Client: The target is a YdhG-like domain-containing protein from Lacticaseibacillus: MGSLAEWYQRIPTPDDLTRVESLFANMQAQFPQLKLEFKWNQPMFTDHGTFIMGFNPSKKHLAVAIEPQTMTRFIPQIDKAGYDHSQIIRFPWHKPLDEQLIHDLIAYTIDQKKDATTFWQR

The starting minibinder is: DEDEEQEAYWEFILRAMIAIEDDEDISPKIKKLLREILDKYDDDLKEAYEEVKKFLKENGLEKYIEN

Predicted structure:
Amino acid sequence: MGSLAEWYQRIPTPDDLTRVESLFANMQAQFPQLKLEFKWNQPMFTDHGTFIMGFNPSKKHLAVAIEPQTMTRFIPQIDKAGYDHSQIIRFPWHKPLDEQLIHDLIAYTIDQKKDATTFWQR
Amino acid sequence: DEDEEQEAYWEFILRAMIAIEDDEDISPKIKKLLREILDKYDDDLKEAYEEVKKFLKENGLEKYIEN
Repeated sequence: MGSLAEWYQRIPTPDDLTRVESLFANMQAQFPQLKLEFKWNQPMFTDHGTFIMGFNPSKKHLAVAIEPQTMTRFIPQIDKAGYDHSQIIRFPWHKPLDEQLIHDLIAYTIDQKKDATTFWQR
Repeated sequence: DEDEEQEAYWEFILRAMIAIEDDEDISPKIKKLLREILDKYDDDLKEAYEEVKKFLKENGLEKYIEN
């Protein structure tokens, strides 16, 4: 069983760790309804018990998981920014962490799931 | 490496959940049981991945494993 503290140790560099910690703090400040939960060996934002966004690092990128409706809505912006994606979006460590895009993804998902009663949409 | 395995496990779970929820031929009971597996095994991603695979095999849903 892992912990958030152990998860942070997987972040490649101290500068990358600082960016991730700042991201989490900033998103929780901007969206006070968000909870940062630790499930399936990863941190994730939830809102009233529904999945909003999940996070996993690798050596070269931060993988950000969102649901398909959010992915579809933001594909033009993700493609324009040049981020690789599938069911996750890969944010390379060698570029600044795109906090504005992450903010916009969270805001859209919160709005789409405001009446949701289960963890997963659909 | 281990990080890439974790990413792949999670991507598989997300893909399977979404595809199954959208499949009108799959009974509501099966969908509910799958959600319950994820909730039950929420403290270990690899265990959740293995239990989802086992559940899909046991219920004739192997097509969702191959991706």

Consultant: Every structure and binding effect here is computed, not measured.

Client: Binder Asp3 salt-bridges target Arg10 and touches target Ser58, while binder Glu21 grazes target Arg122. How does Asp3Tyr+Glu21Asp fare?

Consultant: Predicted binding is impaired, so the starting design remains the incumbent. The variant has no reliable placement on the target, leaving no contacts to interpret.

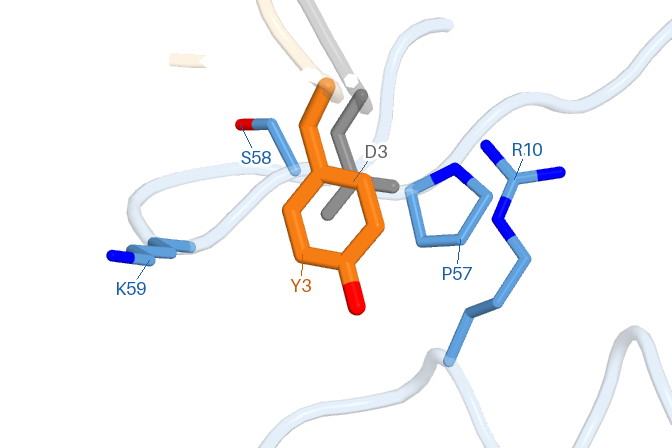
Binder swap Asp3Tyr, with the old side chain gray, the new one orange, and target Arg10, Ser58 and Lys59 blue. In every panel, a dashed line is a polar contact in that particular model; the discussion ignores those that don't recur across predictions.

Client: Binder Asp22 salt-bridges target Arg122, and binder Asp42 meets target Trp40 through packing and a backbone hydrogen bond. Should I prioritize Asp22Arg+Asp42Glu?

Consultant: Yes, predicted binding rises sharply, making this the incumbent. Arg22 only brushes target Pro68, while Glu42 keeps the old contacts and adds target Lys39. The longer acid may reach that lysine better, though either swap could be responsible.

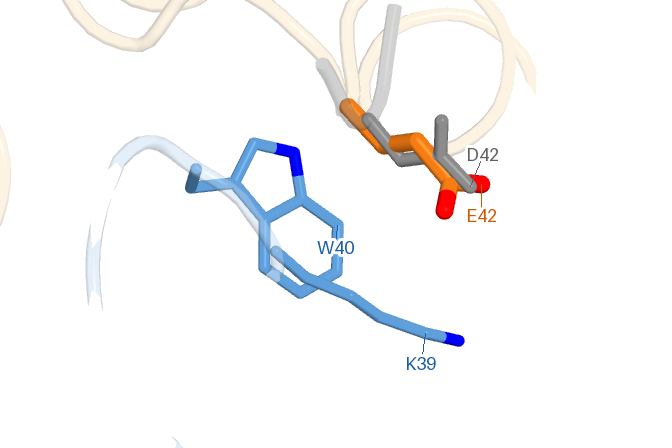
Asp42Glu with target Lys39 and Trp40.

Client: Is Asp3Ala+Ile18Met+Arg35Ala+Leu38Met a gain-of-binding variant? In order, the old residues neighbor target Arg10 and Ser58; Pro68 and Gln87; Arg122; and Trp40.

Consultant: No, it is predicted to be neutral, and the incumbent stays. Ala3 loses the salt bridge, Ala35 removes a like-charge pairing, Met38 preserves leucine's contacts, and Met18 reaches target Phe51, Glu67 and Trp120. Gains and losses may cancel.

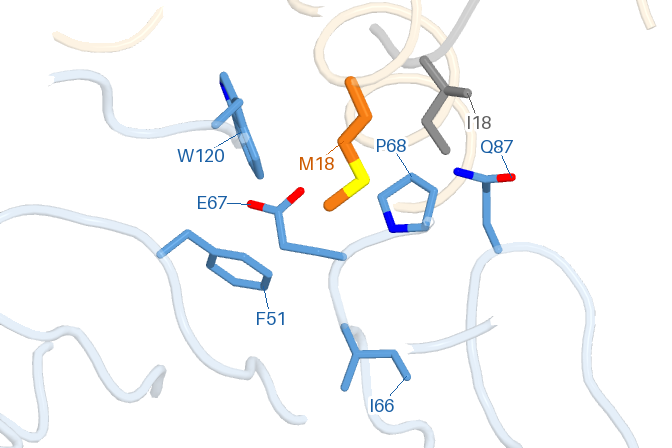
Ile18Met with target Phe51, Glu67, Pro68 and Trp120.

Client: Binder Glu11 engages target Ser86, Ile88 and Arg90, while binder Glu42 lies against target Lys39 and Trp40. Should I worry about Glu11Met+Glu42Asn?

Consultant: Yes, binding is predicted to worsen greatly. Met11 retains only target Ile88, and Asn42 keeps its backbone bond to target Trp40 but loses the packing. Methionine cannot replace the hydrogen bond to target Ser86 or the salt bridge to target Arg90, which probably contributes.

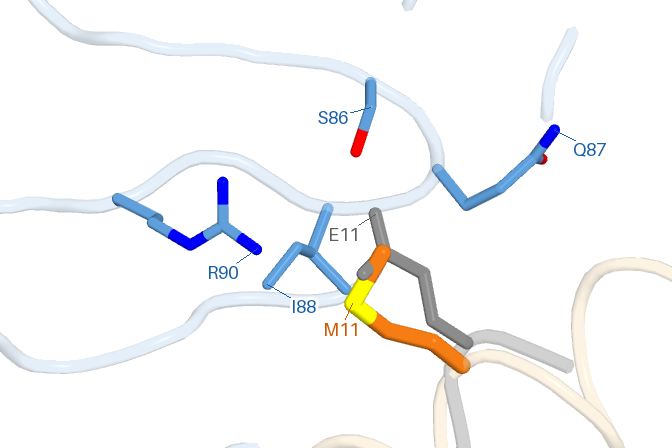
Glu11Met with target Ser86, Ile88 and Arg90.

Client: Binder Ile18 rests on target Pro68 and Gln87. Does Ile18Met alone improve binding?

Consultant: No, the prediction is roughly neutral, so it isn't kept. The longer, flexible methionine adds target Phe51, Glu67 and Trp120, but touching more residues evidently need not help.

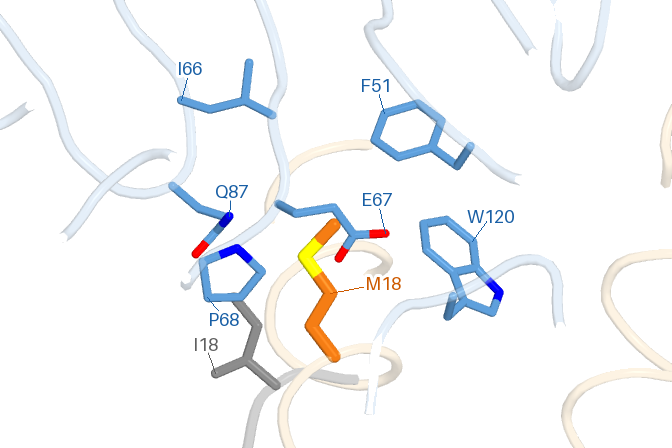
Ile18Met with target Phe51, Pro68, Gln87 and Trp120.

Client: Characterize Gln6Ile+Glu7Gly+Glu42Asp+Lys46Glu. Binder Glu7 hydrogen-bonds target His61, salt-bridges target Arg90 and rests on target Ala63 and Ile88. Glu42 meets target Lys39 and Trp40. Gln6 and Lys46 graze target Asn41, and Gln6 also target Arg10.

Consultant: Predicted binding is severely impaired. Ile6 rests on target Arg10 and Asp42 salt-bridges target Lys39, but Glu46 makes no lasting contact and Gly7 loses all the glutamate's partners. Emptying that site is a likely cause, though it isn't isolated.

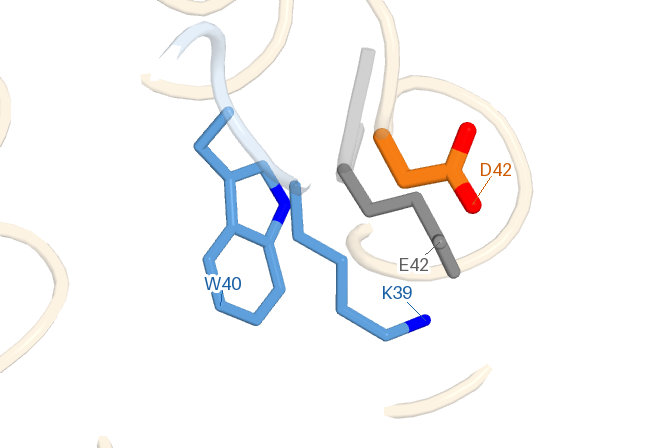
Glu42Asp with target Lys39 and Trp40.

Client: Binder Asp43 skims target Asn41, and binder Asn67 has no regular partner. Is Asp43Gly+Asn67Gln worth prioritizing?

Consultant: No, expected binding falls steeply. Neither new residue makes firm contact, and binder Leu38 and Glu42 lose their backbone hydrogen bonds to target Trp40. Glycine may loosen the loop that positions them.

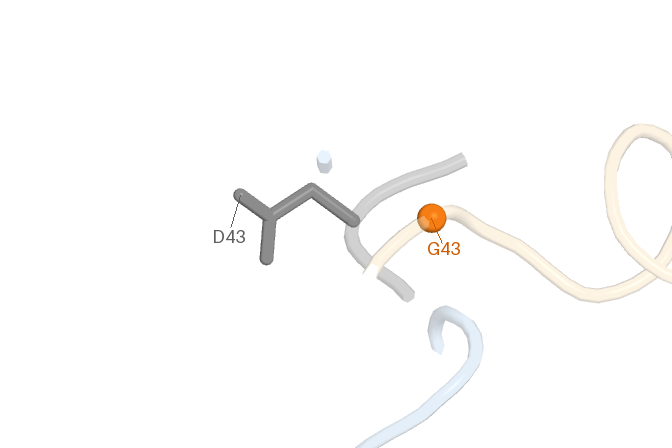
Asp43Gly, with no target residue near enough to draw.

Client: Does Glu7Asp+Glu21Gln count as a gain? Binder Glu7 contacts target His61, Ala63, Ile88 and Arg90, while Glu21 has no stable contact here.

Consultant: No, it loses heavily in predicted binding, and no dependable bound arrangement emerges. Aspartate keeps the charge but is one carbon shorter, so it may not span target His61 and Arg90. That remains conjecture.

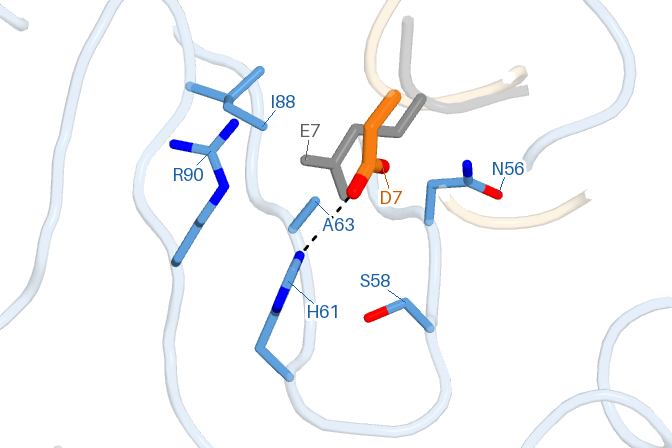
Glu7Asp with target His61, Ala63, Ile88 and Arg90.

Client: Should I worry about Gln6Ile+Leu14Ile+Ile18Met+Pro28Glu? Binder Gln6 grazes target Arg10 and Asn41, Leu14 touches target Gln87 and Trp120, Ile18 touches target Pro68 and Gln87, and Pro28 has no partner.

Consultant: No, it is predicted to enhance binding and becomes the incumbent. Ile6 settles against target Arg10, Ile14 keeps leucine's partners, and Met18 spreads as before. Binder Glu28 and Glu21 both now salt-bridge target Arg122. Since Ile18Met alone is neutral, those charge pairs are a plausible contributor.

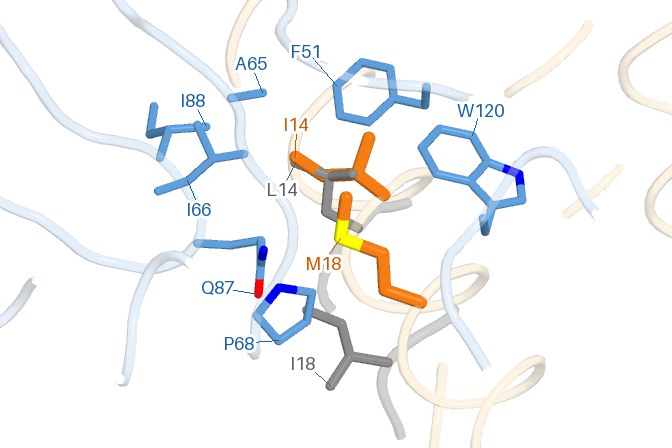
Ile18Met+Leu14Ile with target Phe51, Pro68, Gln87 and Trp120.

Client: Binder Glu21 now contacts target Trp120 and Arg122, and binder Leu45 sits against target Trp40 and Asn41. Does Glu21Val+Leu45Ile improve binding?

Consultant: No, modelled binding is much worse. Ile45 keeps leucine's contacts, whereas Val21 leaves target Trp120 and touches target Arg122 without a salt bridge. The lost charge is the more visible suspect.

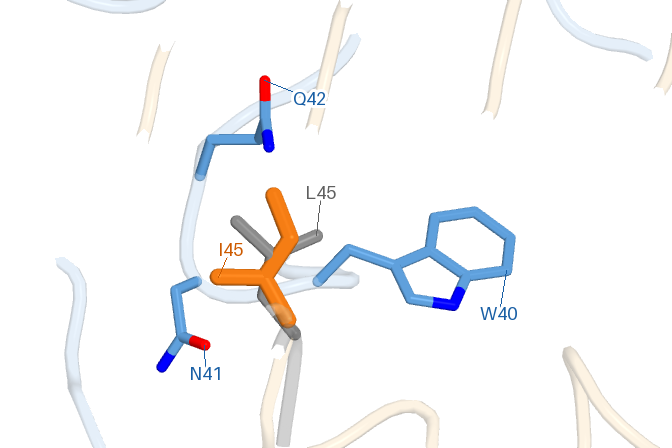
Leu45Ile with target Trp40, Asn41 and Gln42.

Client: What is the outcome of Glu21Gln+Arg22His? Binder Glu21 has those same partners, and Arg22 leans on target Gln69 and Arg122.

Consultant: Strongly impaired binding is predicted. Gln21 only skims target Arg122, and His22 scarcely reaches target Gln69. Glutamine has glutamate's size without its charge, again suggesting that the salt bridge matters, although His22 may share the blame.

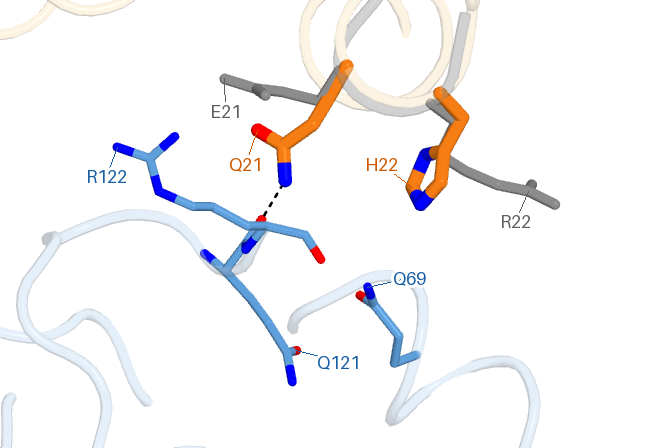
Arg22His+Glu21Gln, with the old binder overlaid on the new pose, and target Gln69, Gln121 and Arg122.

Client: Binder Leu45 nestles against target Trp40 and Asn41, its backbone hydrogen-bonding the latter. Should I prioritize Leu45Tyr?

Consultant: No, predicted binding drops sharply. Tyr45 trades those contacts for a hydrogen bond to the backbone of target Trp40, and binder Trp10 shifts off target Trp40 and Met44. The large ring probably fits poorly where leucine sits.

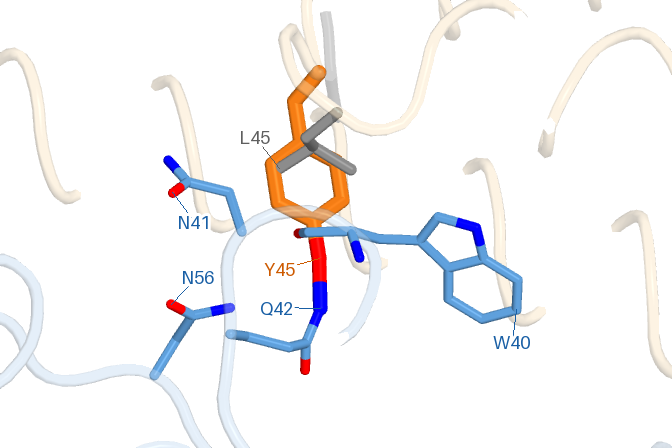
Leu45Tyr with target Trp40, Asn41, Gln42 and Asn56.

Client: Is Met18Pro+Glu21Arg+Glu28Ser+Leu38Phe a gain-of-binding variant? Binder Met18 covers the patch around target Phe51 and Pro68, both glutamates pair with target Arg122, and Leu38 touches target Trp40 and Trp120.

Consultant: No, it is predicted to lose binding. Pro18 keeps only target Pro68 and Trp120, Ser28 loses contact, and Phe38 retains leucine's partners. Arg21 hydrogen-bonds target Thr118 but brings positive charge near target Arg122. Lost salt bridges and a proline within a helix could both hurt.

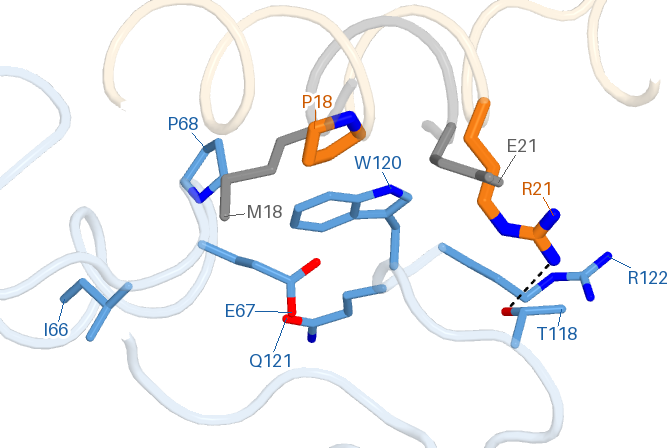
Met18Pro+Glu21Arg with target Pro68, Thr118, Trp120 and Arg122.

Client: Binder Ile6 touches target Arg10, and Glu21 holds target Trp120 and Arg122. Should Ile6Val+Glu21Lys worry me?

Consultant: Yes, binding is predicted to worsen greatly. Val6 hardly reaches target Arg10. Lys21 hydrogen-bonds the backbone of target Gln121 and Arg122, which probably cannot make up for the missing salt bridge.

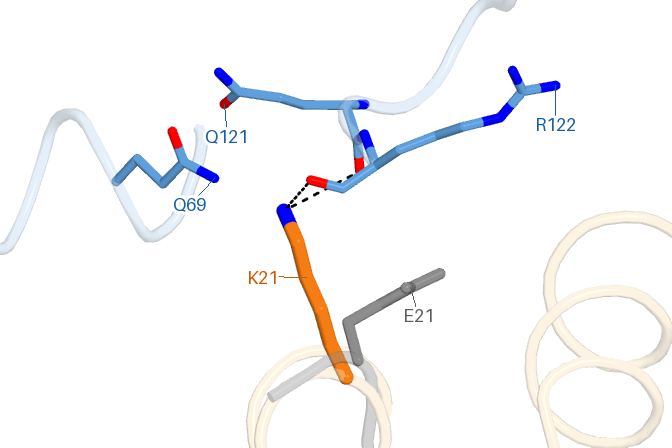
Glu21Lys, with the old binder overlaid on the new pose, and target Gln69, Gln121 and Arg122.

Client: Binder Met17 lies against target Trp120. Does Met17Ile improve binding?

Consultant: Yes, predicted binding improves, and this becomes the incumbent. Ile17 touches the same tryptophan, and binder Trp10 adds target Ala65. The swap earns the credit, but these contacts don't clearly explain why.

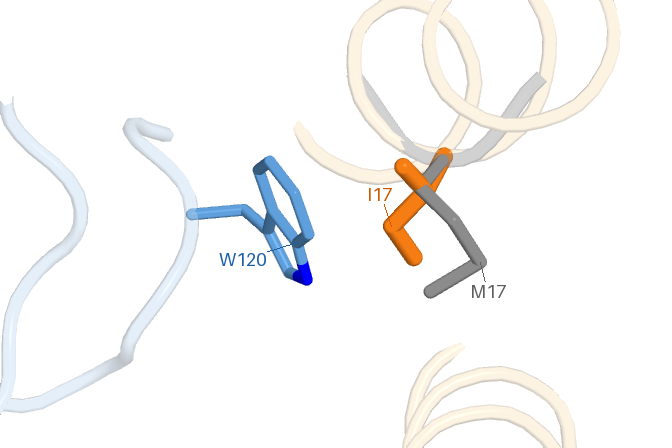
Met17Ile with target Trp120.

Client: Characterize Tyr9Gln+Ile17Ala. Binder Tyr9 has no lasting contact, and Ile17 rests on target Trp120.

Consultant: Predicted binding is essentially unchanged, so the incumbent stays. Gln9 remains unengaged and Ala17 still touches the tryptophan, suggesting that bulk is unnecessary there. Binder Trp10 shifts from target Trp40, Gln42 and Met44 toward target Gly54, Phe55 and Asn56 without evident cost.

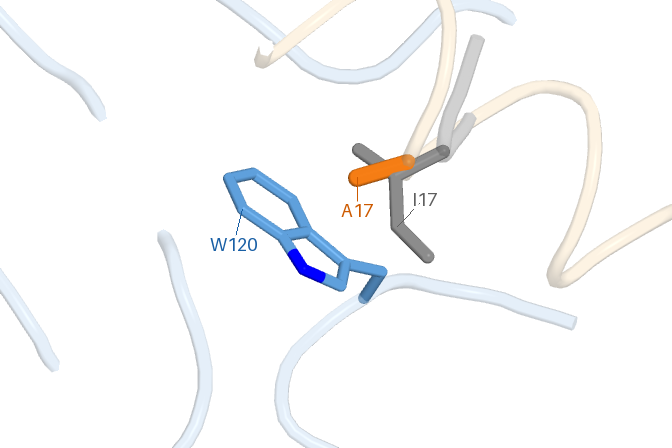
Ile17Ala with target Trp120.

Client: Should I prioritize Glu7Leu+Glu21Asp+Arg22Lys+Glu42Leu? Binder Glu7, Glu21 and Glu42 salt-bridge target Arg90, Arg122 and Lys39 respectively, and Arg22 touches target Gln69 and Arg122.

Consultant: No, expected binding falls a long way. Those salt bridges vanish and Lys22 loses contact. Leu7 keeps target Ile88 and Leu42 meets target Trp40 and Phe119, but nonpolar packing seems a poor substitute for the charge pairs.

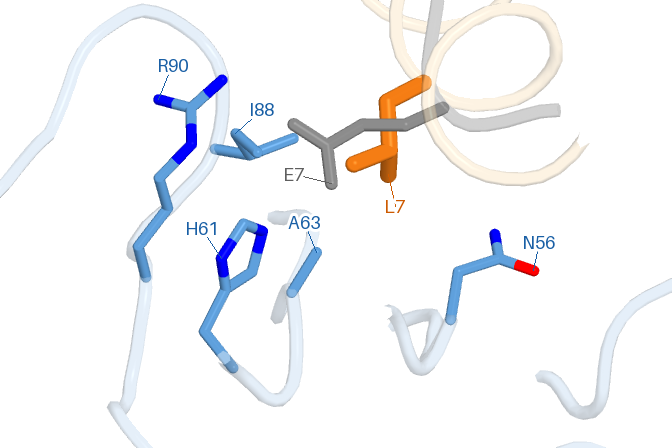
Glu7Leu with target His61, Ala63, Ile88 and Arg90.

Client: Binder Lys29 has no consistent target partner. Is Lys29Glu a gain?

Consultant: No, it is predicted to be neutral and isn't kept. Glu29 finds no partner either, which probably explains why reversing the charge matters so little.

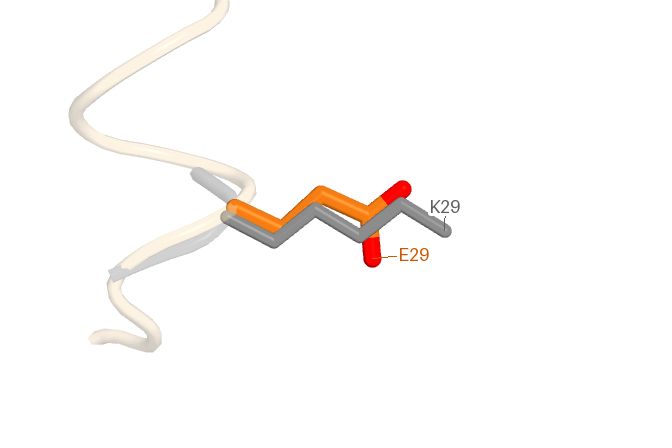
Lys29Glu, with no target residue near enough to draw.

Client: Which design is best overall?

Consultant: The incumbent, carrying Gln6Ile+Leu14Ile+Met17Ile+Ile18Met+Asp22Arg+Pro28Glu+Asp42Glu. It has a confidently modelled interface and far better predicted binding than the start. Its sequence is: DEDEEIEAYWEFIIRAIMAIERDEDISEKIKKLLREILDKYEDDLKEAYEEVKKFLKENGLEKYIEN

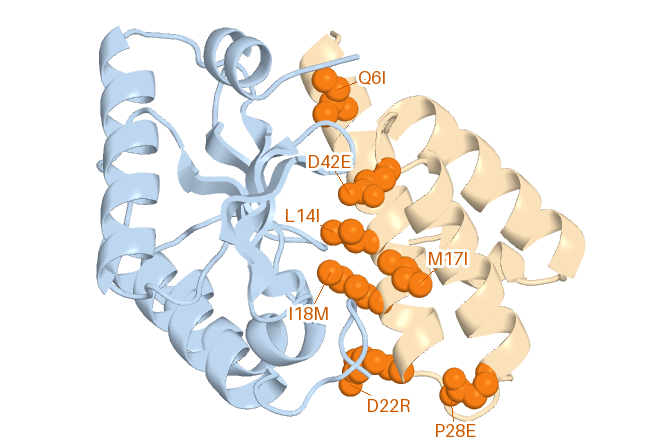
The whole final complex, with the target pale blue, the binder pale orange, and side chains that differ from the start as orange spheres.

Client: What does this target want from a binder?

Consultant: The predictions favor glutamates facing its positive residues: binder Glu7 and Glu11 at target Arg90, binder Glu21 and Glu28 at target Arg122, and binder Glu42 at target Lys39. Reach seems to matter alongside charge. Acid isn't favored everywhere, though, since the best design has arginine in place of binder Asp22.

They also favor nonpolar cover for the target's Trp40 and Trp120. Binder Trp10 and Leu38 touch both, Leu45 touches the first, and Ile14, Ile17 and Met18 gather on the second. Backbone hydrogen bonds from binder Leu38 and Glu42 further secure target Trp40.

On the binder, the predictions argue against tyrosine at 45. Less certainly, because the swaps come in groups, they disfavor shortening or removing the acids at 7 and 21, losing the acid at 11, glycine at loop position 43, and proline at helical position 18.